Nanobody designs against a putative Cyanobium pili assembly chaperone

Target sequence: MGSERPCVSLCSESLLGSLCREADRLWQRCRSLAGALERCMDPHLRARLSAELADLQRRRGELERLARAWHRRGGLDPLLLAFLAEISSRSIGRGVGEAL

Starting nanobody: QVQLVESGGGLVQAGGSLRLSCAASGNILKPKAVGWYRQTPGSQRELVATIFYYTGSTAGNTNYVDSVKGRFTISGDNAKNTVYLQMSSLKPEDTAVYYCNLVQLDTSRDRLYDYWGQGTQVTVSS

Folding the sequences together gives this model.
């Protein structure tokens, strides 16, 4: 059959796999926060949501920069690193609908 | 379980064109990324082009390495679960075995999957 090379295997237990999953959860949470901000009228709640969103966006930036730095260094699976970078940099759509 | 089958390789003269296909069968998920790698004997595989799909999107985001930029185009047909690499202005240094690689994230189960094809030979004569 075809060559099957496990990078993170069929289970997501490697570091790169874990980071990709984290990046996806961060993106989902950021979209949810952005949507909540679009609907929220309370200035105090808006401030708290904005602060949380900023923290999560900072973490996403860290993951993207890590993926690109590891890509330049070489030695790790480039497609997985590109995948991590893409998920980490994916637009959150400013809360206008879930599909953006 | 996903299987990938590459096709479209062959012998071509320098300056010529080939189109590689990577047909995927099985449970295809998003977000996903498909990459074309190439490998010459004695060297590590080199990623040359990627296409990335987000959940809910039919348009893919593409990237290329500098040595093939402007000459290779990666594209996809989601209805057929197939990704293509259109190679133009081929050079002898493009001679390699080309491999298709799929990574996909199952967001409902929080799992990442990685699959490879068997490869297809591309030979560019001078």
């Amino acid at each position: 059959m075809g060559s099957e090379r496990p990078c993170v295997s069929l289970c997501s237990e490697s570091l790169l796999g874990s980071l990709c999953r984290e990046a996806d959860r961060l993106w989902q949470r950021c979209r949810s926060l952005a949507g909540a901000l679009e609907r929220c009228m309370d200035p105090h709640l808006r401030a708290r949501l904005s602060a949380e969103l900023a923290d999560l966006q900072r973490r996403r930036g860290e993951l993207e920069r890590l993926a690109r730095a590891w890509h330049r260094r070489g030695g790790l699976d480039p497609l997985l690193l590109a995948f991590l970078a893409e998920i980490s940099s994916r637009s959150i759509g400013r809360g206008v609908g879930e599909a953006l | 379980q996903v299987q990938l089958v590459e096709s479209g390789g062959g012998l071509v003269q320098a300056g010529g064109s080939l189109r590689l296909s990577c047909a995927a069968s099985g449970n295809i998920l998003k977000p996903k990324a498909v990459g074309w790698y190439r490998q010459t004997p004695g060297s590590q595989r080199e990623l040359v082009a990627t296409i990335f799909y987000y959940t809910g999107s039919t348009a893919g985001n593409t990237n290329y390495v500098d040595s093939v930029k402007g000459r290779f185009t990666i594209s996809g047909d989601n209805a057929k679960n197939t990704v293509y690499l259109q190679m133009s202005s081929l050079k002898p240094e493009d001679t390699a075995v080309y491999y298709c690689n799929l990574v996909q994230l199952d967001t409902s189960r929080d799992r990442l999957y990685d699959y490879w094809g068997q490869g297809t030979q591309v030979t560019v004569s001078s």

The target was a putative Gram-negative pili assembly chaperone from an unclassified Cyanobium, possibly a single domain of it. The starting nanobody covered a mostly helical site, with a hydrophobic patch (target Leu79, Leu80 and Phe83) bordered by charged residues (target Arg21, Asp24, Arg25, Asp77, Glu86 and Arg90). All structures and binding outcomes here were computed by a prediction model, not measured.

Numbering is sequential along each chain, not by an antibody scheme. Each mutant was made from, and compared with, the best design so far, called the incumbent. All substitutions were in the nanobody.

Mutant 1. P31D in CDR1 and R111L in CDR3 were together predicted to weaken binding. Pro31 had rested on target Phe83, whereas Asp31 lay near target Asp24, plausibly trading a nonpolar contact for charge repulsion. Position 111 only grazed the target with either side chain, though its share of the loss was unknown.

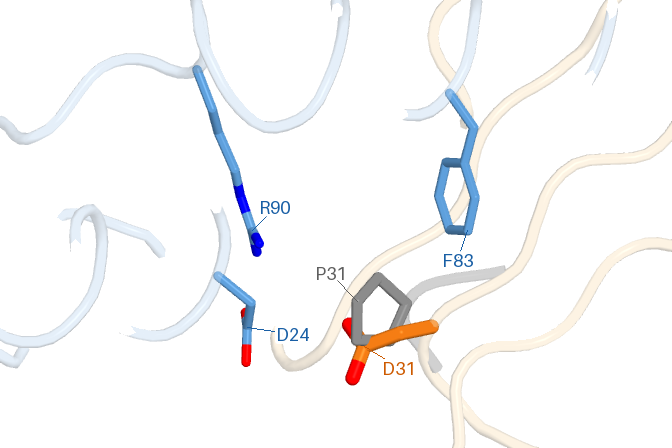
P31D near target Asp24, Phe83 and Arg90, with the old side chain gray, the new one orange and target residues blue. Each close-up shows one of several predicted models, with close polar atoms joined by dashes; the text goes by what most predictions agree on, which may be fewer bonds.

Mutant 2. With V103L and D110E in CDR3, computed binding stayed about level. Leu103 met target Leu79, Leu80 and Phe83 just as valine had, suggesting room for a slightly larger aliphatic group. Glu110 kept the salt bridge to target Arg25 but lost the one to Arg21. Neither substitution was retained.

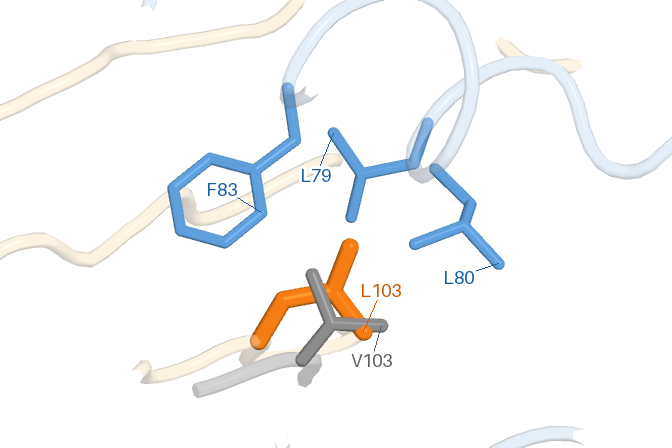
V103L beside target Leu79, Leu80 and Phe83.

Mutant 3. Y115N in CDR3 was predicted to be harmless. Neither side chain made lasting contact with the target, which probably explained the indifference. The starting design remained the incumbent.

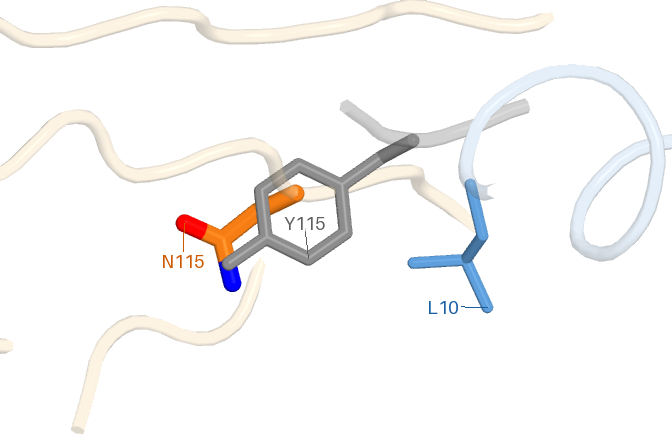
Y115N shown with target Leu10.

Mutant 4. T107Y and D110N, both in CDR3, were expected to enhance affinity, and both were carried forward. Thr107 had only brushed target Asp24 and Gln28, while the larger tyrosine lay against target Arg21. Asn110 gave up the salt bridges to target Arg21 and Arg25, but stayed against Arg21 and formed a main-chain hydrogen bond with target Ser18. The nanobody repositioned, and its Arg111 paired with target Glu13. The new contacts apparently outweighed the lost ones, although neither substitution could be credited alone.

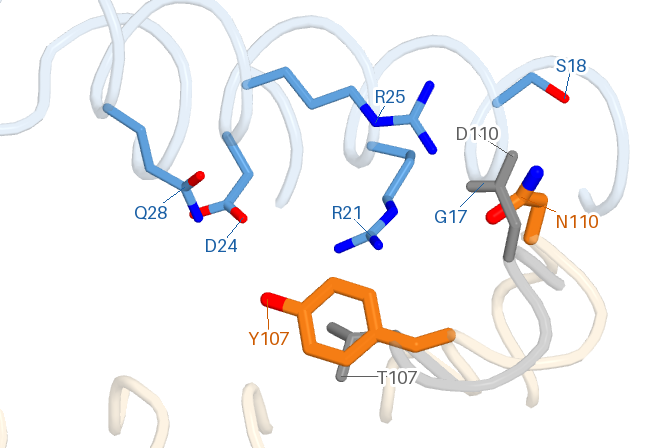
D110N and T107Y with target Ser18, Arg21, Asp24, Arg25 and Gln28.

Mutant 5. The CDR3 pair N101Q and L105I gave a better predicted binder, which became the incumbent. Gln101 kept the contact with target Leu79 and added a hydrogen bond to target Asp77, presumably through its longer reach. Ile105 still touched target Cys20 and Phe83, exchanging Gly17 for Arg21. The nanobody's framework Tyr37 also regained a hydrogen bond to target Asp77 that mutant 4 had lost. Either substitution could have driven the gain.

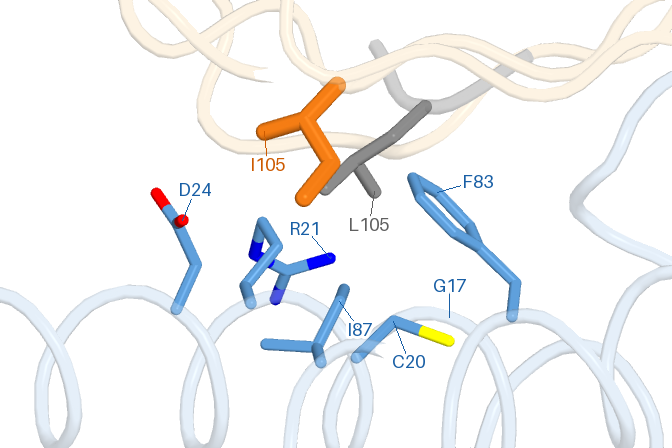
L105I among target Gly17, Cys20, Arg21 and Phe83.

Mutant 6. Y54I in CDR2 left predicted affinity essentially unchanged and was not kept. Tyr54 had hydrogen-bonded to the side chain and backbone of target Glu86 and leaned on target Ile87 and Arg90. Isoleucine lost those bonds and settled against target Trp27 and Arg90, so the tyrosine's polar contacts appeared replaceable.

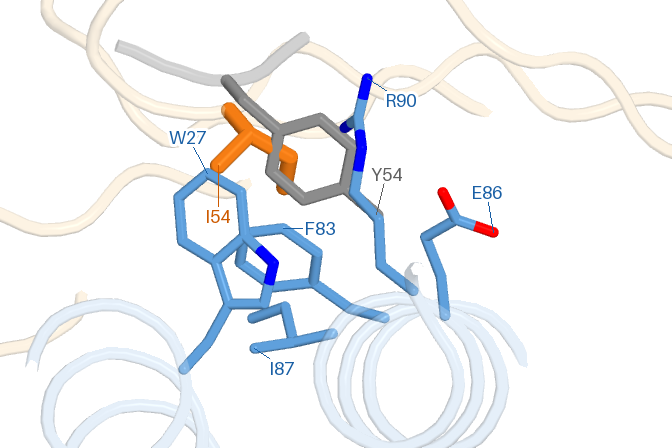
Y54I with target Trp27, Glu86, Ile87 and Arg90.

Mutant 7. Y107F in CDR3 was predicted to be very harmful. In the incumbent, Tyr107 had come to hydrogen-bond with target Asp24. Phenylalanine still lay against that residue and also touched target Arg21, but made no such bond. Since the two side chains differ only by a hydroxyl, that group was probably important on this charged face.

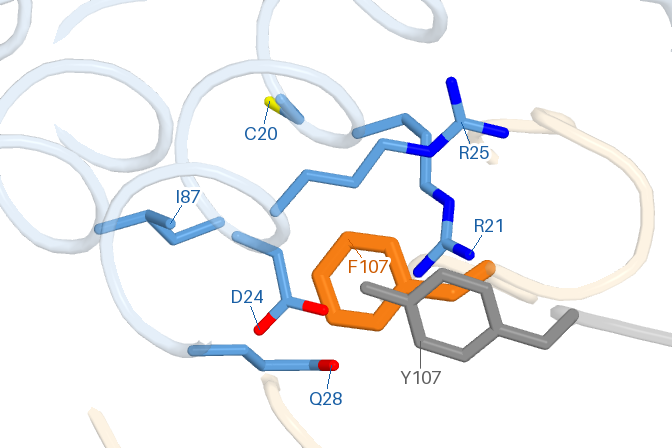
Y107F near target Arg21, Asp24, Arg25 and Gln28.

Mutant 8. Computed binding went down sharply with P31L in CDR1 and F52W in CDR2. Pro31 had touched target Phe83, and Phe52 had covered target Ala82, Phe83 and Glu86. The mutant could not be placed reliably, so its contacts were unknown. Two larger side chains may have crowded target Phe83, or losing proline may have altered the loop.

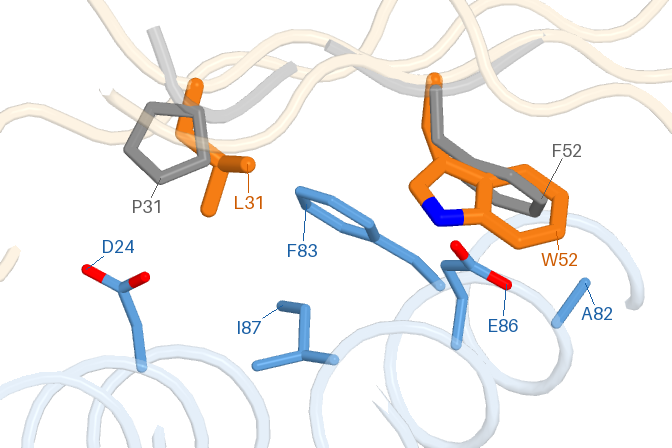
F52W and P31L laid onto the earlier design's pose, with target Asp24, Ala82, Phe83 and Glu86.

Mutant 9. A33L in CDR1 with G56M in CDR2 was expected to reduce affinity. Leu33 added target Ala82 to the alanine's contacts with Leu79 and Phe83, but the nanobody moved, its Phe52 leaving target Ala82 and its Tyr37 leaving target Pro78. The extra bulk may have displaced its neighbors. Position 56 stayed clear of the target, though replacing glycine could have constrained CDR2.

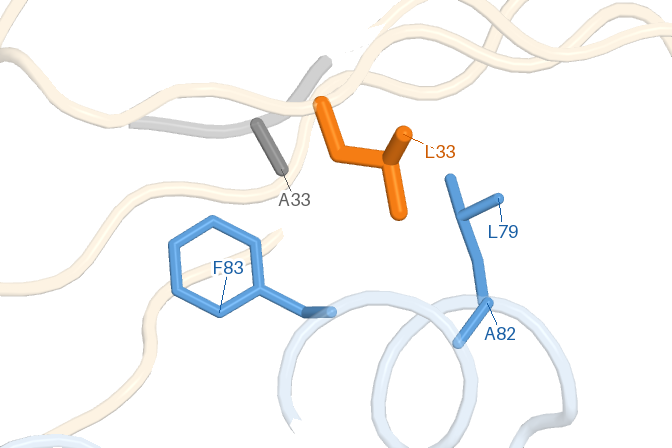
A33L against target Leu79, Ala82 and Phe83.

Mutant 10. V34A in CDR1 and Y54F in CDR2 made little difference to computed binding, and the incumbent stood. Position 34 only skimmed target Leu79 before and after. Phe54 kept none of the tyrosine's contacts, while the nanobody's Lys32 gained a salt bridge to target Asp24 and touched target Phe83, perhaps in compensation.

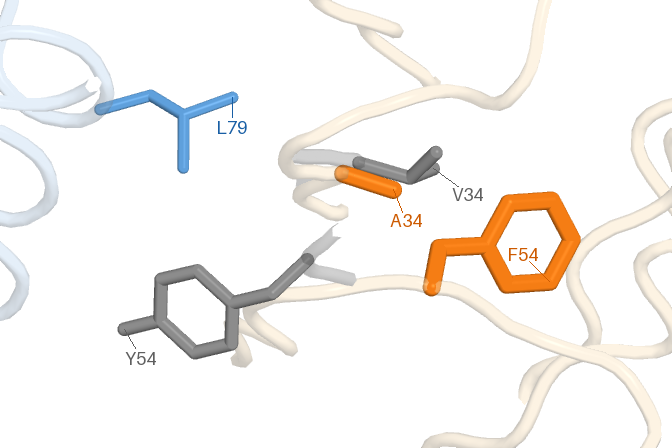
Y54F and V34A with target Leu79, the old binder laid onto the new pose.

Mutant 11. T50I in CDR2 was predicted to be neutral and was not adopted. Both branched side chains touched target Leu79, so added hydrophobicity seemed to buy nothing here.

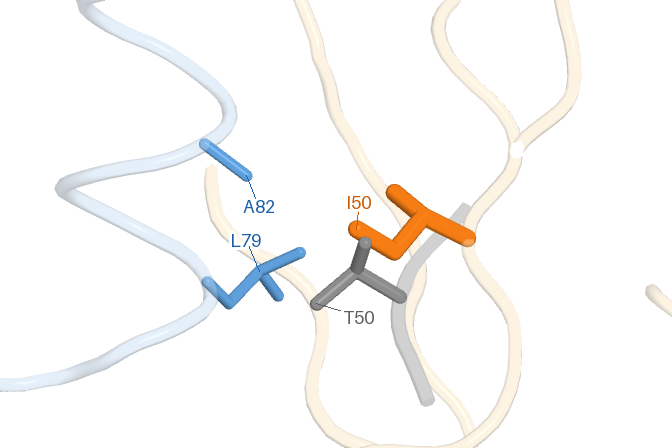
T50I beside target Leu79 and Ala82.

Mutant 12. P31K in CDR1 with Y113I in CDR3 produced a much poorer predicted binder. Lys31 formed a salt bridge with target Asp24 in place of the proline's contact with Phe83, and position 113 lost a faint touch on target Cys7. The nanobody's Ile105 and Leu112 also came away from target Arg21 and Phe83, respectively. One or both substitutions may have disturbed loop shape more than an ion pair could repay.

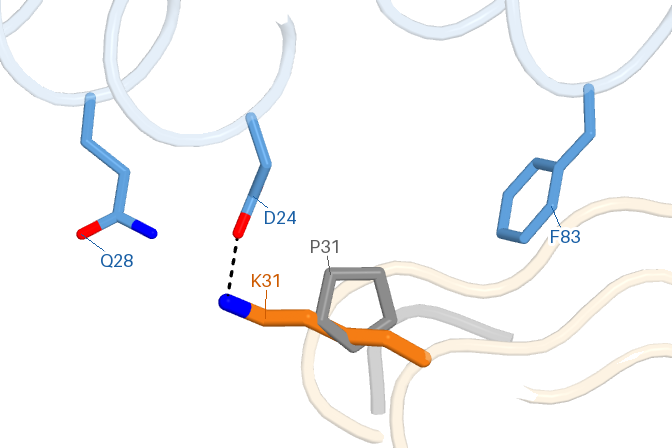
P31K with target Asp24, Gln28 and Phe83.

Mutant 13. G35F in CDR1 and I105L in CDR3 were predicted to weaken binding severely. Gly35 had sat just within reach of target Leu79, and Ile105 against target Cys20, Arg21 and Phe83. No trustworthy arrangement emerged for the mutant. Earlier designs had accommodated Leu105, making the bulky ring at 35 the likelier cause, though it was not tested alone.

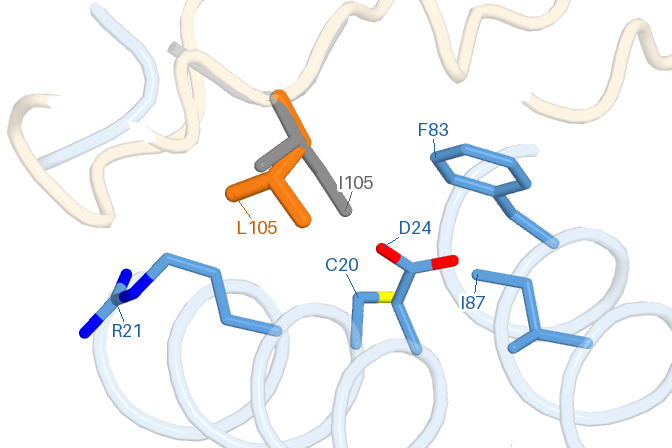
I105L laid onto the earlier design's pose, with target Cys20, Arg21 and Phe83.

Mutant 14. L112G in CDR3 was expected to reduce affinity greatly. Leu112 had reached target Cys7, Gly17, Cys20, Leu80 and Phe83, and glycine held none of these contacts. Removing the side chain probably left a hydrophobic gap and may also have loosened the loop.

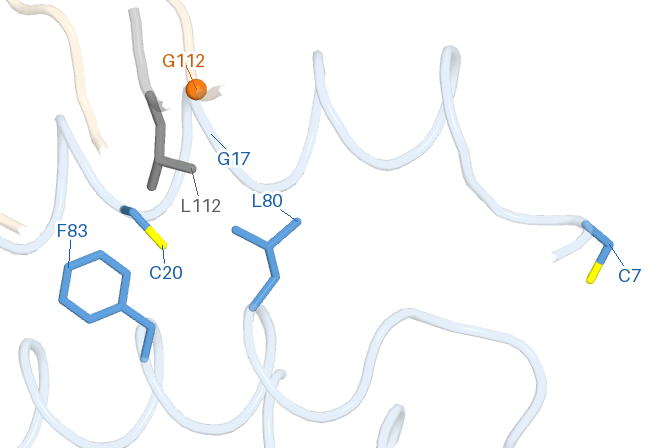
L112G with target Cys7, Gly17, Cys20, Leu80 and Phe83.

Mutant 15. Y54D in CDR2 was predicted to be helpful and gave the new incumbent. Asp54 dropped the hydrogen bonds to target Glu86 and lay against target Trp27 and Arg90. As the nanobody shifted, its Tyr53 backbone hydrogen-bonded to target Arg90, and its Lys32 engaged target Asp24 and Phe83. Ile54 had found the same two partners, and mutant 10 the same Lys32 contacts, without a gain. The backbone bond or a negative charge near the arginine may therefore have mattered, although Asp54 formed no salt bridge.

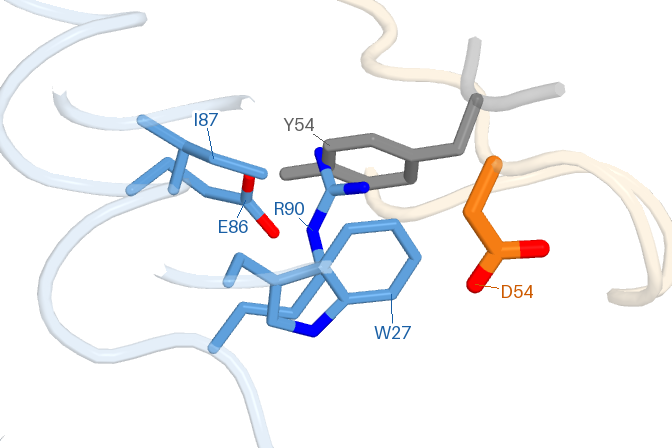
Y54D with target Trp27, Glu86, Ile87 and Arg90.

Mutant 16. Computed binding went down with L112H in CDR3. Leu112 had by then been touching target Gly17, Arg21 and Leu80, with a backbone hydrogen bond to target Glu13. Histidine kept only the Leu80 contact, and the nanobody's Asn110 lost a hydrogen bond to target Arg25. A flat, polar ring seemed to fill this space less well than leucine, though better than glycine.

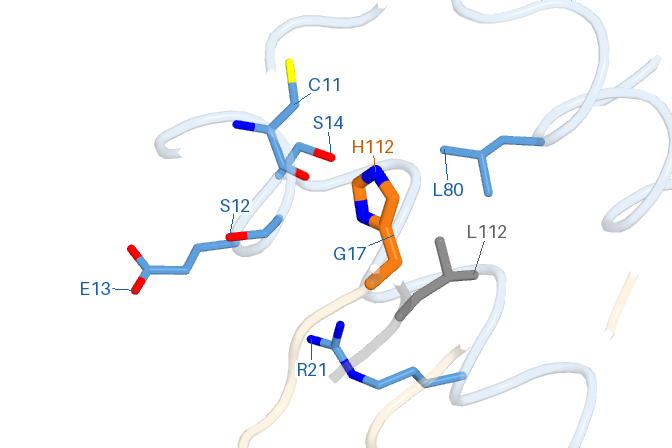
L112H among target Glu13, Gly17, Arg21 and Leu80.

Mutant 17. V34M in CDR1 was predicted to be strongly harmful. Both residues only grazed target Leu79, so direct contacts did not explain the loss. This position usually points into the nanobody core, where a longer side chain might have displaced CDR1. Consistent with that, the nanobody's Lys32 lost its hold on target Asp24 and Phe83.

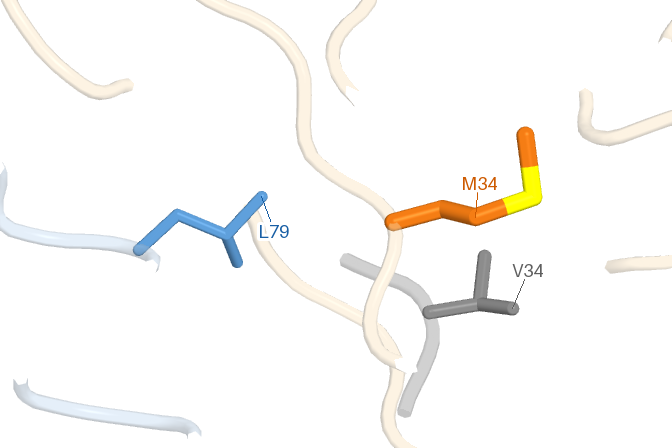
V34M near target Leu79.

Mutant 18. F52Q and D54E in CDR2 made a poorer predicted binder. Gln52 still touched target Phe83 and Glu86 and hydrogen-bonded to the backbone of target Ala82, while Glu54 added a salt bridge to target Arg90. However, the nanobody's Lys32 contacts and its Tyr53 bond to target Arg90 disappeared. Loss of the aromatic ring or the longer acid could have been responsible.

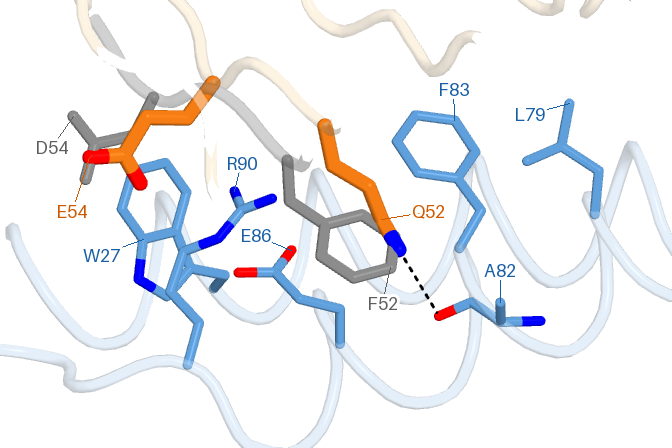
F52Q and D54E with target Trp27, Ala82, Phe83, Glu86 and Arg90.

The best design overall was mutant 15, carrying Y54D, N101Q, L105I, T107Y and D110N. It was a far better predicted binder than the start, with a confidently modelled interface.

Final nanobody: QVQLVESGGGLVQAGGSLRLSCAASGNILKPKAVGWYRQTPGSQRELVATIFYDTGSTAGNTNYVDSVKGRFTISGDNAKNTVYLQMSSLKPEDTAVYYCQLVQIDYSRNRLYDYWGQGTQVTVSS

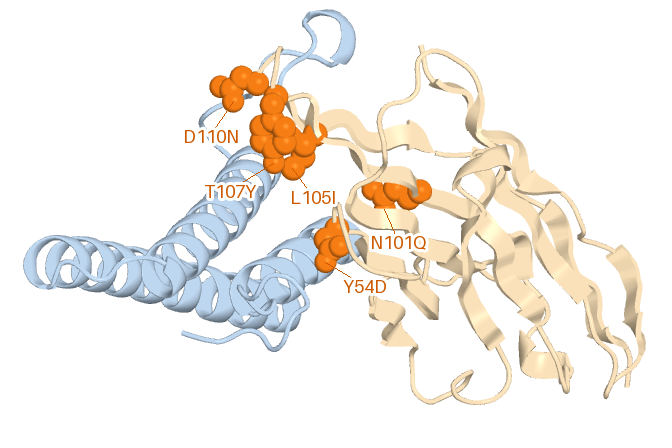
The final complex, with the target pale blue, the nanobody pale orange and side chains differing from the start as orange spheres.

The predictions favored close nonpolar cover of target Leu79, Leu80 and Phe83, supplied by nanobody Ala33, Phe52, Val103 and Leu112. The case for leucine at 112 was clearest, since both replacements lowered computed binding. At the polar rim they favored nanobody Tyr107, whose hydroxyl could serve target Asp24 and Gln28, and a short acid at 54 beside target Arg90. Nanobody Gln101 and Tyr37 hydrogen-bonded to target Asp77, and Ile105 and Asn110 met target Arg21, although the substitutions at 101, 105 and 110 won only as members of pairs.

The predictions argued against removing the hydroxyl at nanobody position 107 or lengthening the side chain at 34. Less certainly, because the substitutions were paired, they disfavored replacing nanobody Pro31 or Phe52 and adding bulk at 33 or 35. Mutants 12 and 18 each gained a salt bridge yet lost predicted affinity, so this target appeared to reward a snug fit and well-placed hydrogen bonds more than added ion pairs.